Designing an antibody Fv against an archaeal SCP2 domain-containing protein

The target is an SCP2 domain-containing protein from an archaeon, and the sequence used may be a single domain of it. Its binding site spans helices and loops that mix hydrophobic side chains with polar and charged groups.

Target sequence: MVHELQDLNKWTEYIERLTKEFHDLPEVPPILASIEPTLFQYNLTDHPELNFWHAFNKNGIRGGMGENTEDKDFIKLIHKADFEVVRKVFSGEQNPVEATMAGIYVVEGDMAKLMACTPLLPLQVKAHEKVI

Starting antibody Fv: VH: QVQLQQSDAELVKPGASVKISCKASGYPFTFFSFHWVKQKPEQGLEWIGYISLLFDKIKYNEKFKGKATLTADKSSSTAYMQLNSLTSEDSAVYFCKMSFQDYWGQGTTLTVSS VL: DIVMTQSQKFMSTSLGNRVSVTCKASQNILGALAWFQQKPGQSPKTLIYSASNRASGVPDRFTGSGSGTDFTLTINNVQSEDLAEYFCQQAYDAPYTFGGGTKLEIK

The two are predicted to dock like this:
Amino acid sequence: MVHELQDLNKWTEYIERLTKEFHDLPEVPPILASIEPTLFQYNLTDHPELNFWHAFNKNGIRGGMGENTEDKDFIKLIHKADFEVVRKVFSGEQNPVEATMAGIYVVEGDMAKLMACTPLLPLQVKAHEKVI
Amino acid sequence: QVQLQQSDAELVKPGASVKISCKASGYPFTFFSFHWVKQKPEQGLEWIGYISLLFDKIKYNEKFKGKATLTADKSSSTAYMQLNSLTSEDSAVYFCKMSFQDYWGQGTTLTVSS
Amino acid sequence: DIVMTQSQKFMSTSLGNRVSVTCKASQNILGALAWFQQKPGQSPKTLIYSASNRASGVPDRFTGSGSGTDFTLTINNVQSEDLAEYFCQQAYDAPYTFGGGTKLEIK
């Protein structure tokens, strides 16, 4: 079954709205002050046309479609999973730690730096809830 | 190292309710989803549901909706499962487990006897 | 619901032999499968996660293999302490269902 967001235009609109709501959450700035600049690249293994990214630093949260090649000084963490798995992580239907242990979600990069970003995970779901 | 300590065995009458606890120690409680599993002799293992403290989400196996209620107390690092309207079919060993690694509670034996 | 089938309920073997316990999923679960060992009166112990990764402290004579729908737990050089029941569980989608179990007996 194909989810309604599995469409480039709808997914792009969703990521743009989600990123704005994520950035605007009042709990975010203190967390960003406590971490190094970090780039989450999301590579959707069954739908690479839907790839997207979030970049985190003291100035906030940015996002975009495709591959981010501009933030070269950021710690890069590459998230690899099928579209539906990533969609469920963002909606809070899937715990990404459990998905990793199950073998359906992979992160490449420095795991200590990934773990430093975990306080952002519940806020990412909160941002999703503000989008619909 | 995570350790899961469950509450003691229960002997109860049909129609009663019971609340089984699962206390975690040795790691931040909020990263884990707590899963609950039922085991009856000769019938194997059944997944009851989980409570995700990371996302504040609860998921039930449809078979156990209305029978089981999952809660947690973040301040005491304790997950709970309440079983309602007990019958002899609910007599089993109940386990909590962390979904992250090999962490199972010791089990809580529930006996429902008239 | 994803049905997990362990077609052999009982298996017998001798010390030092190699045995294979099988588990079949009713749909593609990729590699999202775990194997557990349970000795009488004890909690289950995770042996294998993600189809082939040994959990911490599990002897290397236990190996997991398979993907998609067909999975195998292989026990090489069977030891007396391997007398137990073995379960698979899928971790692909809720409800996270278990296989029916395979009891290993050692002659």
């Amino acid at each position: 079954m194909v989810h309604e967001l599995q469409d480039l235009n709808k997914w792009t609109e969703y990521i743009e709205r989600l990123t704005k709501e994520f950035h605007d959450l009042p709990e975010v700035p203190p967390i960003l002050a406590s971490i190094e600049p970090t780039l989450f690249q999301y590579n959707l293994t069954d739908h690479p046309e839907l790839n997207f990214w979030h970049a985190f630093n003291k100035n906030g949260i940015r996002g975009g479609m495709g591959e981010n090649t501009e933030d070269k000084d950021f710690i890069k963490l590459i998230h690899k999973a099928d579209f539906e798995v990533v969609r469920k992580v963002f909606s809070g239907e899937q715990n990404p730690v459990e998905a990793t242990m199950a073998g359906i979600y992979v992160v490449e990069g420095d795991m200590a730096k990934l773990m430093a970003c975990t306080p952002l995970l519940p806020l990412q779901v909160k941002a999703h809830e503000k989008v619909i | 190292q995570v350790q899961l300590q469950q509450s003691d065995a229960e002997l109860v009458k049909p129609g009663a309710s019971v609340k089984i606890s699962c206390k975690a120690s040795g790691y931040p409680f909020t990263f884990f989803s707590f899963h609950w599993v039922k085991q009856k002799p000769e019938q194997g293992l059944e997944w009851i549901g989980y409570i995700s403290l990371l996302f504040d989400k609860i998921k039930y196996n449809e078979k156990f909706k209305g029978k089981a209620t999952l809660t947690a107390d973040k301040s005491s690092s304790t997950a709970y499962m309440q079983l309602n309207s007990l019958t002899s079919e609910d007599s089993a060993v109940y386990f909590c487990k962390m979904s992250f690694q090999d962490y199972w509670g010791q089990g809580t034996t529930l006996t429902v006897s008239s | 619901d994803i049905v997990m089938t362990q077609s052999q309920k009982f298996m017998s073997t001798s010390l030092g032999n190699r045995v294979s316990v099988t588990c079949k999923a009713s749909q593609n679960i990729l590699g999202a499968l775990a194997w557990f060992q349970q000795k009488p009166g004890q909690s289950p112990k995770t042996l294998i996660y993600s189809a082939s990764n040994r959990a911490s402290g599990v002897p290397d004579r236990f190996t997991g293999s398979g993907s998609g729908t067909d999975f195998t737990l292989t026990i090489n050089n069977v030891q007396s302490e391997d007398l137990a029941e073995y379960f698979c569980q899928q971790a692909y989608d809720a409800p996270y269902t278990f296989g029916g179990g395979t009891k290993l007996e050692i002659k």

Residues are numbered sequentially along each chain, not by an antibody convention. Every structure and effect described here is computationally predicted, not measured. Each round alters the working design, meaning the best one so far.

Round 1. Light-chain Y92, in CDR-L3, rests against target I104. What follows from replacing Y with W at position 92?

Result: Predicted affinity falls sharply, and the starting design stays. The variant cannot be placed reliably on the target, so it is only a guess that the larger ring fits poorly beside I104.

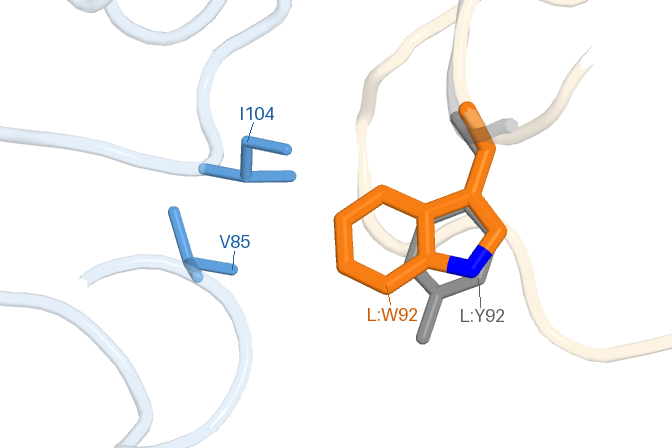
Light-chain Y to W at position 92 is overlaid on the earlier pose near target V85 and I104, with the old side chain gray, the new one orange and target residues blue. Throughout, dashed lines are the polar contacts of just the one model drawn; the discussion ignores those that don't recur across predictions.

Round 2. Heavy-chain S33, in CDR-H1, hydrogen-bonds to target E98, while heavy-chain K57, in CDR-H2, touches target G92 and forms a salt bridge with target E129. What do S to N at position 33 and K to R at position 57 do together?

Result: The modelled interface improves greatly, and both replacements enter the working design. N33 packs against and hydrogen-bonds to both target N95 and E98. R57 keeps the salt bridge and trades the G92 contact for a hydrogen bond to the backbone of target S91. Both longer side chains offer more hydrogen-bonding groups, which probably helps, though their shares cannot be separated.

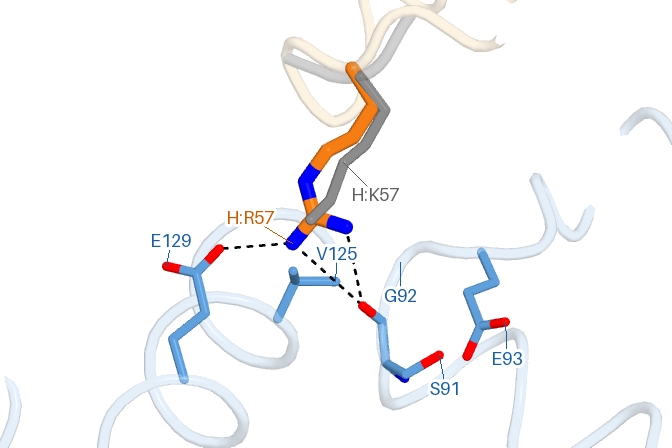
Heavy-chain K to R at position 57 is shown with target S91, G92, E93, V125 and E129.

Round 3. Light-chain L30, in CDR-L1, and light-chain Y92 both lie against target I104. How do L to M at position 30 and Y to E at position 92 fare?

Result: The pair is expected to reduce affinity greatly and is dropped. No dependable pose emerges. A carboxylate beside hydrophobic I104 is a plausible cost, but the methionine may also contribute.

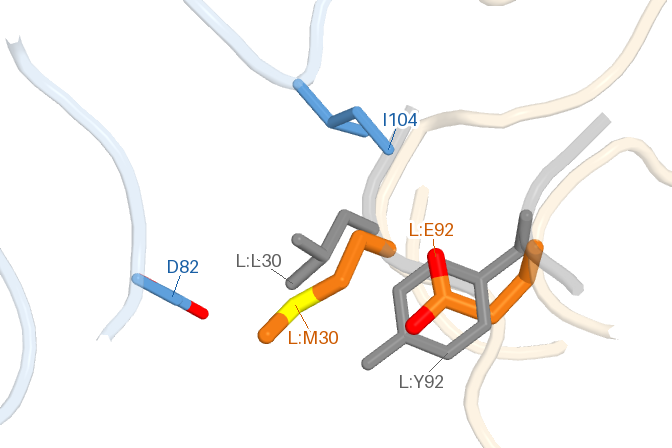
Light-chain L to M at position 30 and Y to E at position 92 are overlaid on the earlier pose near target D82 and I104.

Round 4. Heavy-chain F55, in CDR-H2, contacts target G92, Q94, P96, L121, P122 and V125. Light-chain S50, in CDR-L2, hydrogen-bonds to the backbone of target M101 and A102, and light-chain Y96, in CDR-L3, grazes target Q94. What comes of heavy-chain F to L at position 55, with light-chain S to N at position 50 and Y to T at position 96?

Result: The modelled interface deteriorates badly, and none is kept. L55 retains only G92, N50 exchanges the backbone bonds for contact with target I104, and T96 has no lasting contact. New packing elsewhere, on target V97 and A102, apparently cannot offset losing the ring's broad coverage and the serine's bonds.

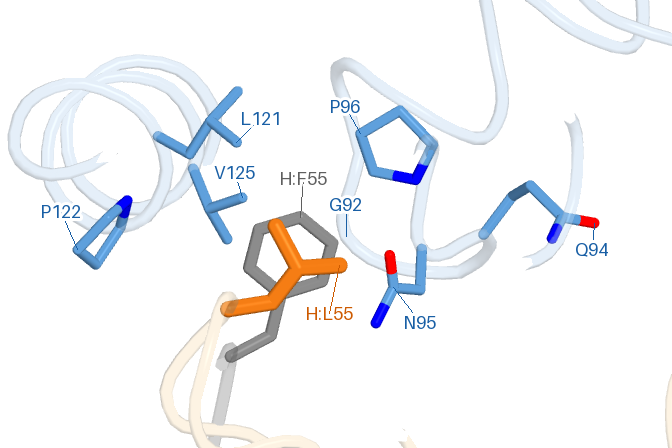
Heavy-chain F to L at position 55 appears among target G92, Q94, P96, L121, P122 and V125.

Round 5. Light-chain G31, in CDR-L1, brushes target A102, close to the backbone bonds made by light-chain S50. What is the effect of G to D at position 31 and S to L at position 50?

Result: Predicted affinity falls steeply, so the working design stands. The pose is uncertain, but leucine has no hydroxyl to make those bonds, and aspartate may crowd A102.

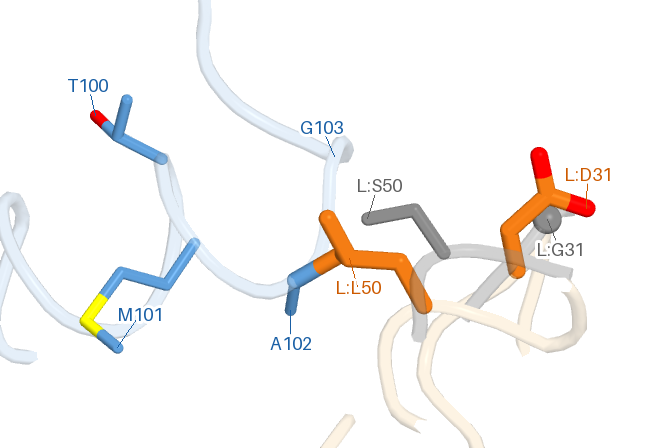
Light-chain G to D at position 31 and S to L at position 50 are drawn with target T100 through G103.

Round 6. Heavy-chain F31, in CDR-H1, packs against target M115 and T118, and its backbone hydrogen-bonds to target N95. What does F to L at position 31 do?

Result: Predicted affinity rises, and L31 is carried forward. It keeps the backbone bond and the T118 contact but leaves M115. A smaller hydrophobic group may sit more comfortably here, although the contacts do not explain the gain.

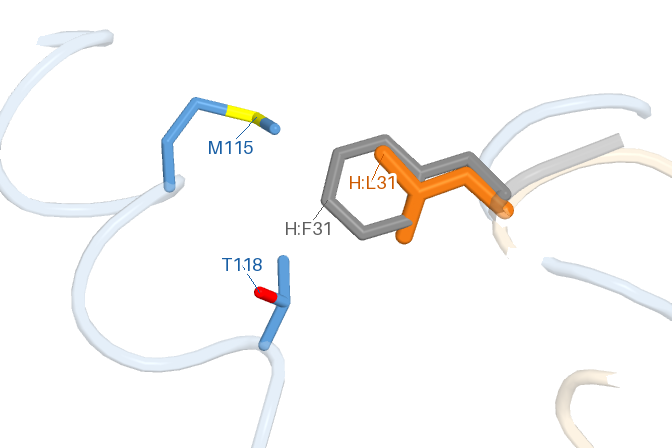
Heavy-chain F to L at position 31 is shown beside target M115 and T118.

Round 7. Heavy-chain F32, in CDR-H1, lies on target V97, and heavy-chain L54, in CDR-H2, on target L121. What happens with F to N at position 32 and L to Y at position 54?

Result: The modelled interface deteriorates severely, and both are discarded. N32 only skims target N95, Y54 meets target P122 instead of L121, and heavy-chain F55 loses target G92. Heavy-chain L31 takes over V97 and heavy-chain F100 gains target E98, but these seem poor substitutes for the original hydrophobic pairings.

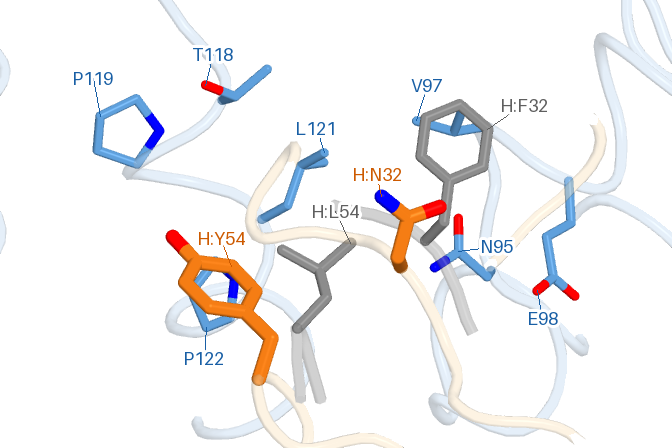
Heavy-chain F to N at position 32 and L to Y at position 54 appear with target N95, V97, L121 and P122.

Round 8. Heavy-chain N33 hydrogen-bonds to target N95 and E98, and heavy-chain L54 touches target L121. What if N to G at position 33 accompanies L to Y at position 54?

Result: A large fall in predicted affinity rules out the pair, and no trustworthy pose is found. Glycine cannot supply the amide's bonds, and tyrosine may be too bulky, but neither is tested alone.

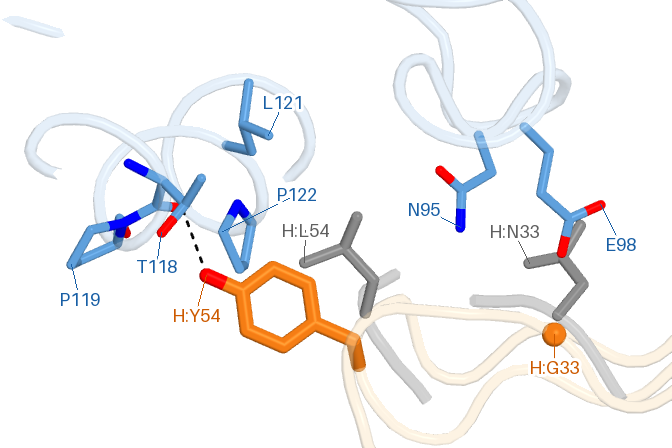
Heavy-chain N to G at position 33 and L to Y at position 54 are drawn with target N95, E98, L121 and P122.

Round 9. With heavy-chain L54 still against target L121, what does L to P at position 54 do on its own?

Result: It is expected to reduce affinity, so leucine stays. P54 loses L121 and makes only glancing contact with target N95 and P122. Proline probably lacks the reach, and it may also constrain the loop.

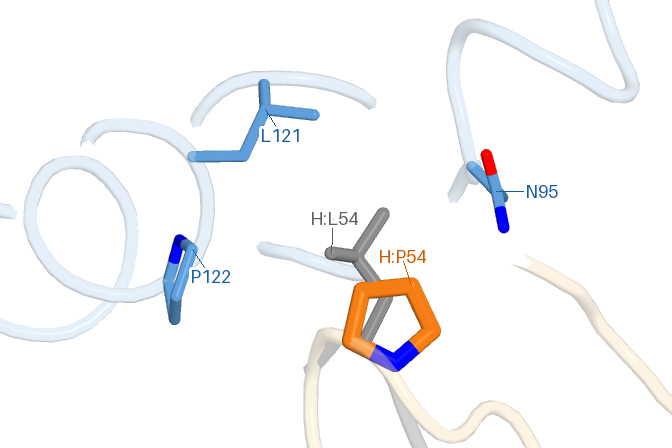
Heavy-chain L to P at position 54 is shown near target N95, L121 and P122.

Round 10. Light-chain A32, in CDR-L1, lightly touches target A102 and I104. How does A to L at position 32 affect the interface?

Result: Predicted affinity falls a long way, and alanine is retained. L32 finds no stable partner. Heavy-chain N33 and H35 lose their hydrogen bonds to target E98, and heavy-chain Y50 loses its bond to the backbone of target E93, despite new heavy-chain packing on target P96, E98 and M115. Such distant changes suggest that the extra bulk shifts the whole Fv.

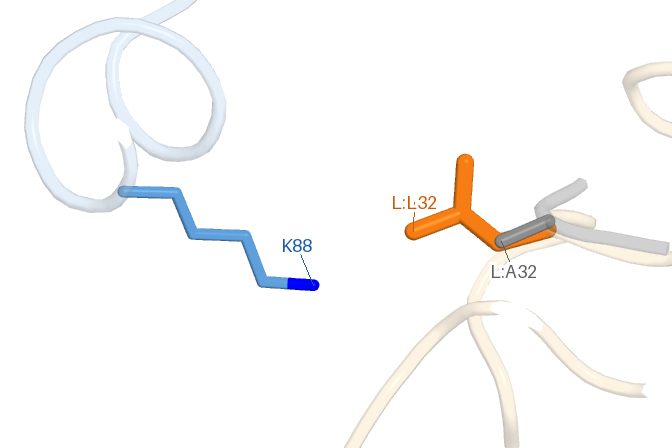
Light-chain A to L at position 32 appears with target K88, the earlier binder overlaid on the new pose.

Round 11. In the heavy chain, F34 of CDR-H1 has no persistent target contact, S52 of CDR-H2 grazes target N95, and Q101 of CDR-H3 grazes target M101. What follows from F to M at position 34, S to N at position 52 and Q to E at position 101?

Result: The trio is expected to enhance affinity and joins the working design. M34 still makes no steady contact, N52 brushes target G92, Q94 and N95, and E101 packs against target M101. Heavy-chain L54 adds target N95, P96 and P122. Closer packing may outweigh two losses, the hydrogen bond from heavy-chain N33 to target E98 and the salt bridge from light-chain D93 to target K88. No single replacement can be credited.

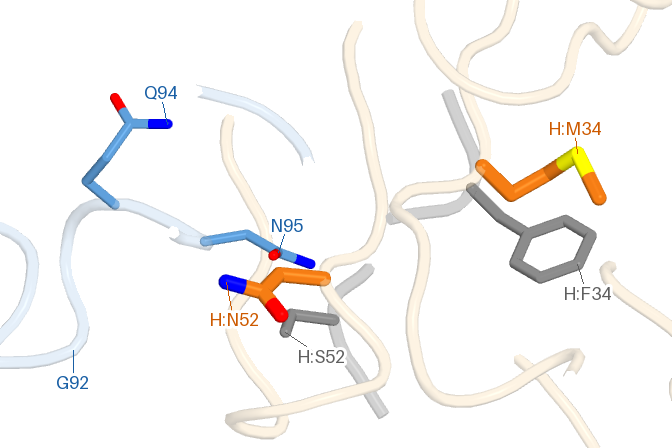
Heavy-chain F to M at position 34 and S to N at position 52 are shown with target G92, Q94 and N95.

Round 12. Heavy-chain R57 pairs with target E129, and heavy-chain F100, in CDR-H3, rests on target E98 and A102. What do R to K at position 57 and F to A at position 100 bring?

Result: Predicted affinity is essentially unchanged, and neither is adopted. K57 keeps the salt bridge, bonds to the backbone of target S91 and touches target G92, while A100 merely skims target M101. The light-chain D93 bridge returns, and heavy-chain F55 loses target Q94. Either positive side chain seems to suit E129, though gains and losses may be cancelling.

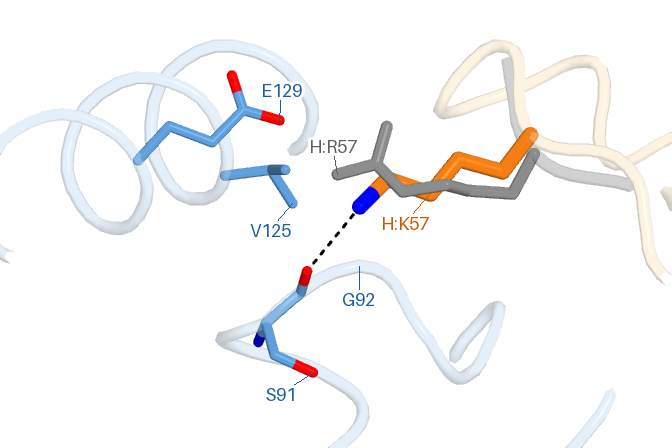
Heavy-chain R to K at position 57 is drawn beside target S91, G92, V125 and E129.

Round 13. Heavy-chain H35, in CDR-H1, hydrogen-bonds to target E98, and light-chain Y92 covers target I104. How do heavy-chain H to M at position 35 and light-chain Y to L at position 92 fare?

Result: The modelled interface deteriorates greatly, and the pair is set aside. L92 still covers I104, but M35 hardly reaches E98. Heavy-chain N33 gains a backbone bond to E98 while losing its packing on target N95, and the light-chain D93 bridge forms. The missing histidine bond is a likely cost, though leucine may share the blame.

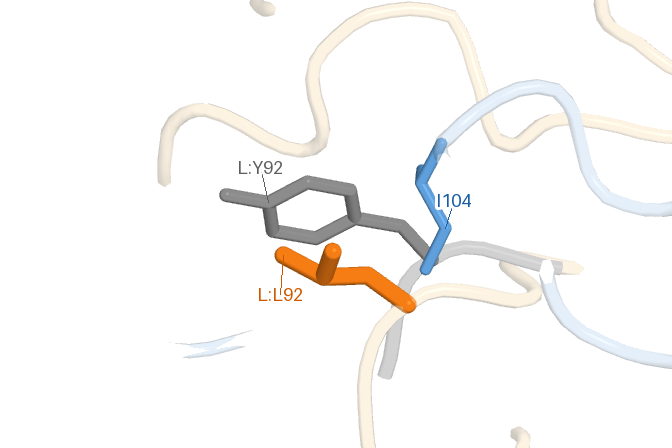
Light-chain Y to L at position 92 is shown with target I104.

Round 14. Heavy-chain F32 sits on target V97, and heavy-chain S99, in CDR-H3, brushes target E98 and M101. What comes of F to G at position 32 and S to T at position 99?

Result: Predicted affinity falls, leaving the working design as it is. T99 packs against and hydrogen-bonds to E98, and the light-chain D93 bridge reappears. However, G32 gives up V97 and only grazes target N95, while heavy-chain N33 and L54 lose packing around target N95 and P96. Removing the ring probably costs more than the polar contacts repay.

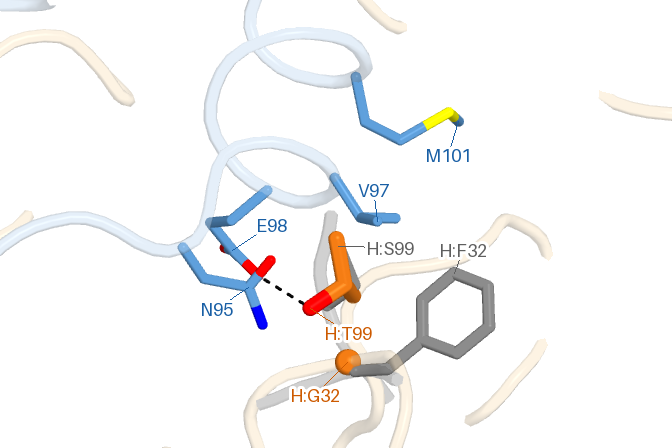
Heavy-chain F to G at position 32 and S to T at position 99 appear with target N95, V97, E98 and M101.

Round 15. Heavy-chain I58, in CDR-H2, has no regular target contact, and light-chain A32 just reaches target A102 and I104. What happens with heavy-chain I to T at position 58 and light-chain A to G at position 32?

Result: These replacements are expected to reduce affinity and are not kept. Contacts at both positions stay the same and the light-chain D93 bridge returns, so contacts do not account for the decline. Looser loops are one possibility.

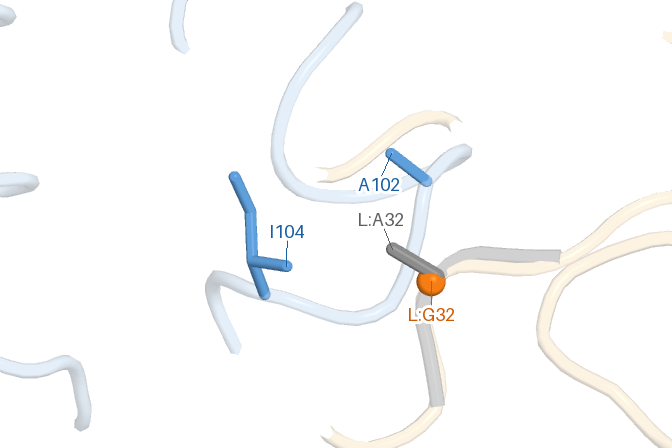
Light-chain A to G at position 32 is drawn near target A102 and I104.

Round 16. Heavy-chain N33 hydrogen-bonds to target N95 and packs against it and target E98, while light-chain A32 skims target A102 and I104. What is the effect of heavy-chain N to R at position 33 and light-chain A to P at position 32?

Result: Predicted affinity falls sharply, and both are rejected. No reliable pose is available to show why. Arginine may be too long here despite its charge complementing E98, and proline may distort CDR-L1.

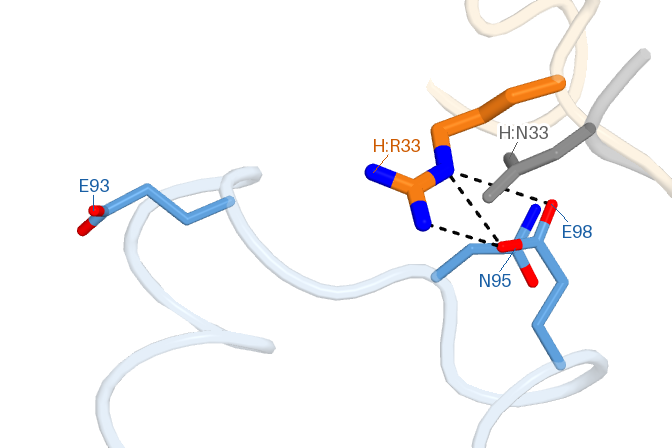
Heavy-chain N to R at position 33 is shown with target E93, N95 and E98.

The best design overall is the one from round 11, with a confidently modelled interface and predicted affinity far above the start. Its new residues are heavy-chain L31, N33, M34, N52, R57 and E101, and its light chain is unchanged.

Final design: VH: QVQLQQSDAELVKPGASVKISCKASGYPFTLFNMHWVKQKPEQGLEWIGYINLLFDRIKYNEKFKGKATLTADKSSSTAYMQLNSLTSEDSAVYFCKMSFEDYWGQGTTLTVSS VL: DIVMTQSQKFMSTSLGNRVSVTCKASQNILGALAWFQQKPGQSPKTLIYSASNRASGVPDRFTGSGSGTDFTLTINNVQSEDLAEYFCQQAYDAPYTFGGGTKLEIK

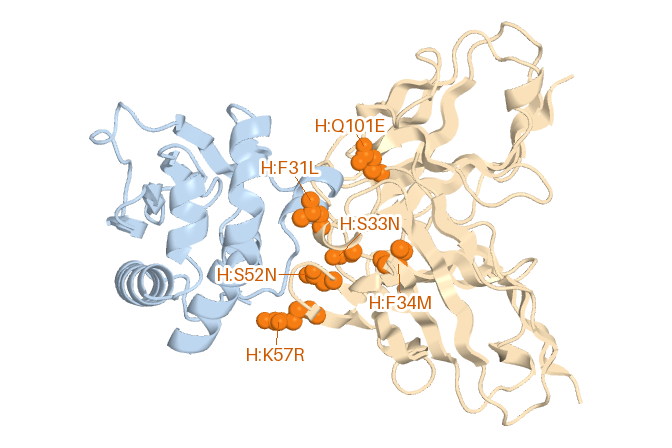
The whole final complex is shown with the target pale blue, the binder pale orange and side chains that differ from the start as orange spheres.

Against this target, the predictions favor hydrophobic packing around a polar center. In the heavy chain, that means an aromatic F55 spanning target G92 to P96 and target L121, P122 and V125, with leucine beside it at 54, phenylalanine at 32 on target V97, and leucine over phenylalanine at 31. Heavy-chain N33 and H35 supply hydrogen bonds to target N95 and E98, heavy-chain Y50 bonds to the backbone of target E93, and a positive side chain at heavy-chain 57 meets target E129. In the light chain, they favor a small hydroxyl at 50 for the backbone of target M101 and G103, alanine at 32, and tyrosine at 92 against target I104.

The clearest replacements to avoid, each predicted to cost affinity on its own, are tryptophan at light-chain 92, leucine at light-chain 32 and proline at heavy-chain 54. With less certainty, because they come in combinations, the predictions also disfavor tyrosine at heavy-chain 54, removing the rings at heavy-chain 32 and 55, and giving up the hydrogen bonds at heavy-chain 33 and 35 or light-chain 50. The salt bridge to target K88 appears dispensable, since no variant that restores it improves the modelled interface.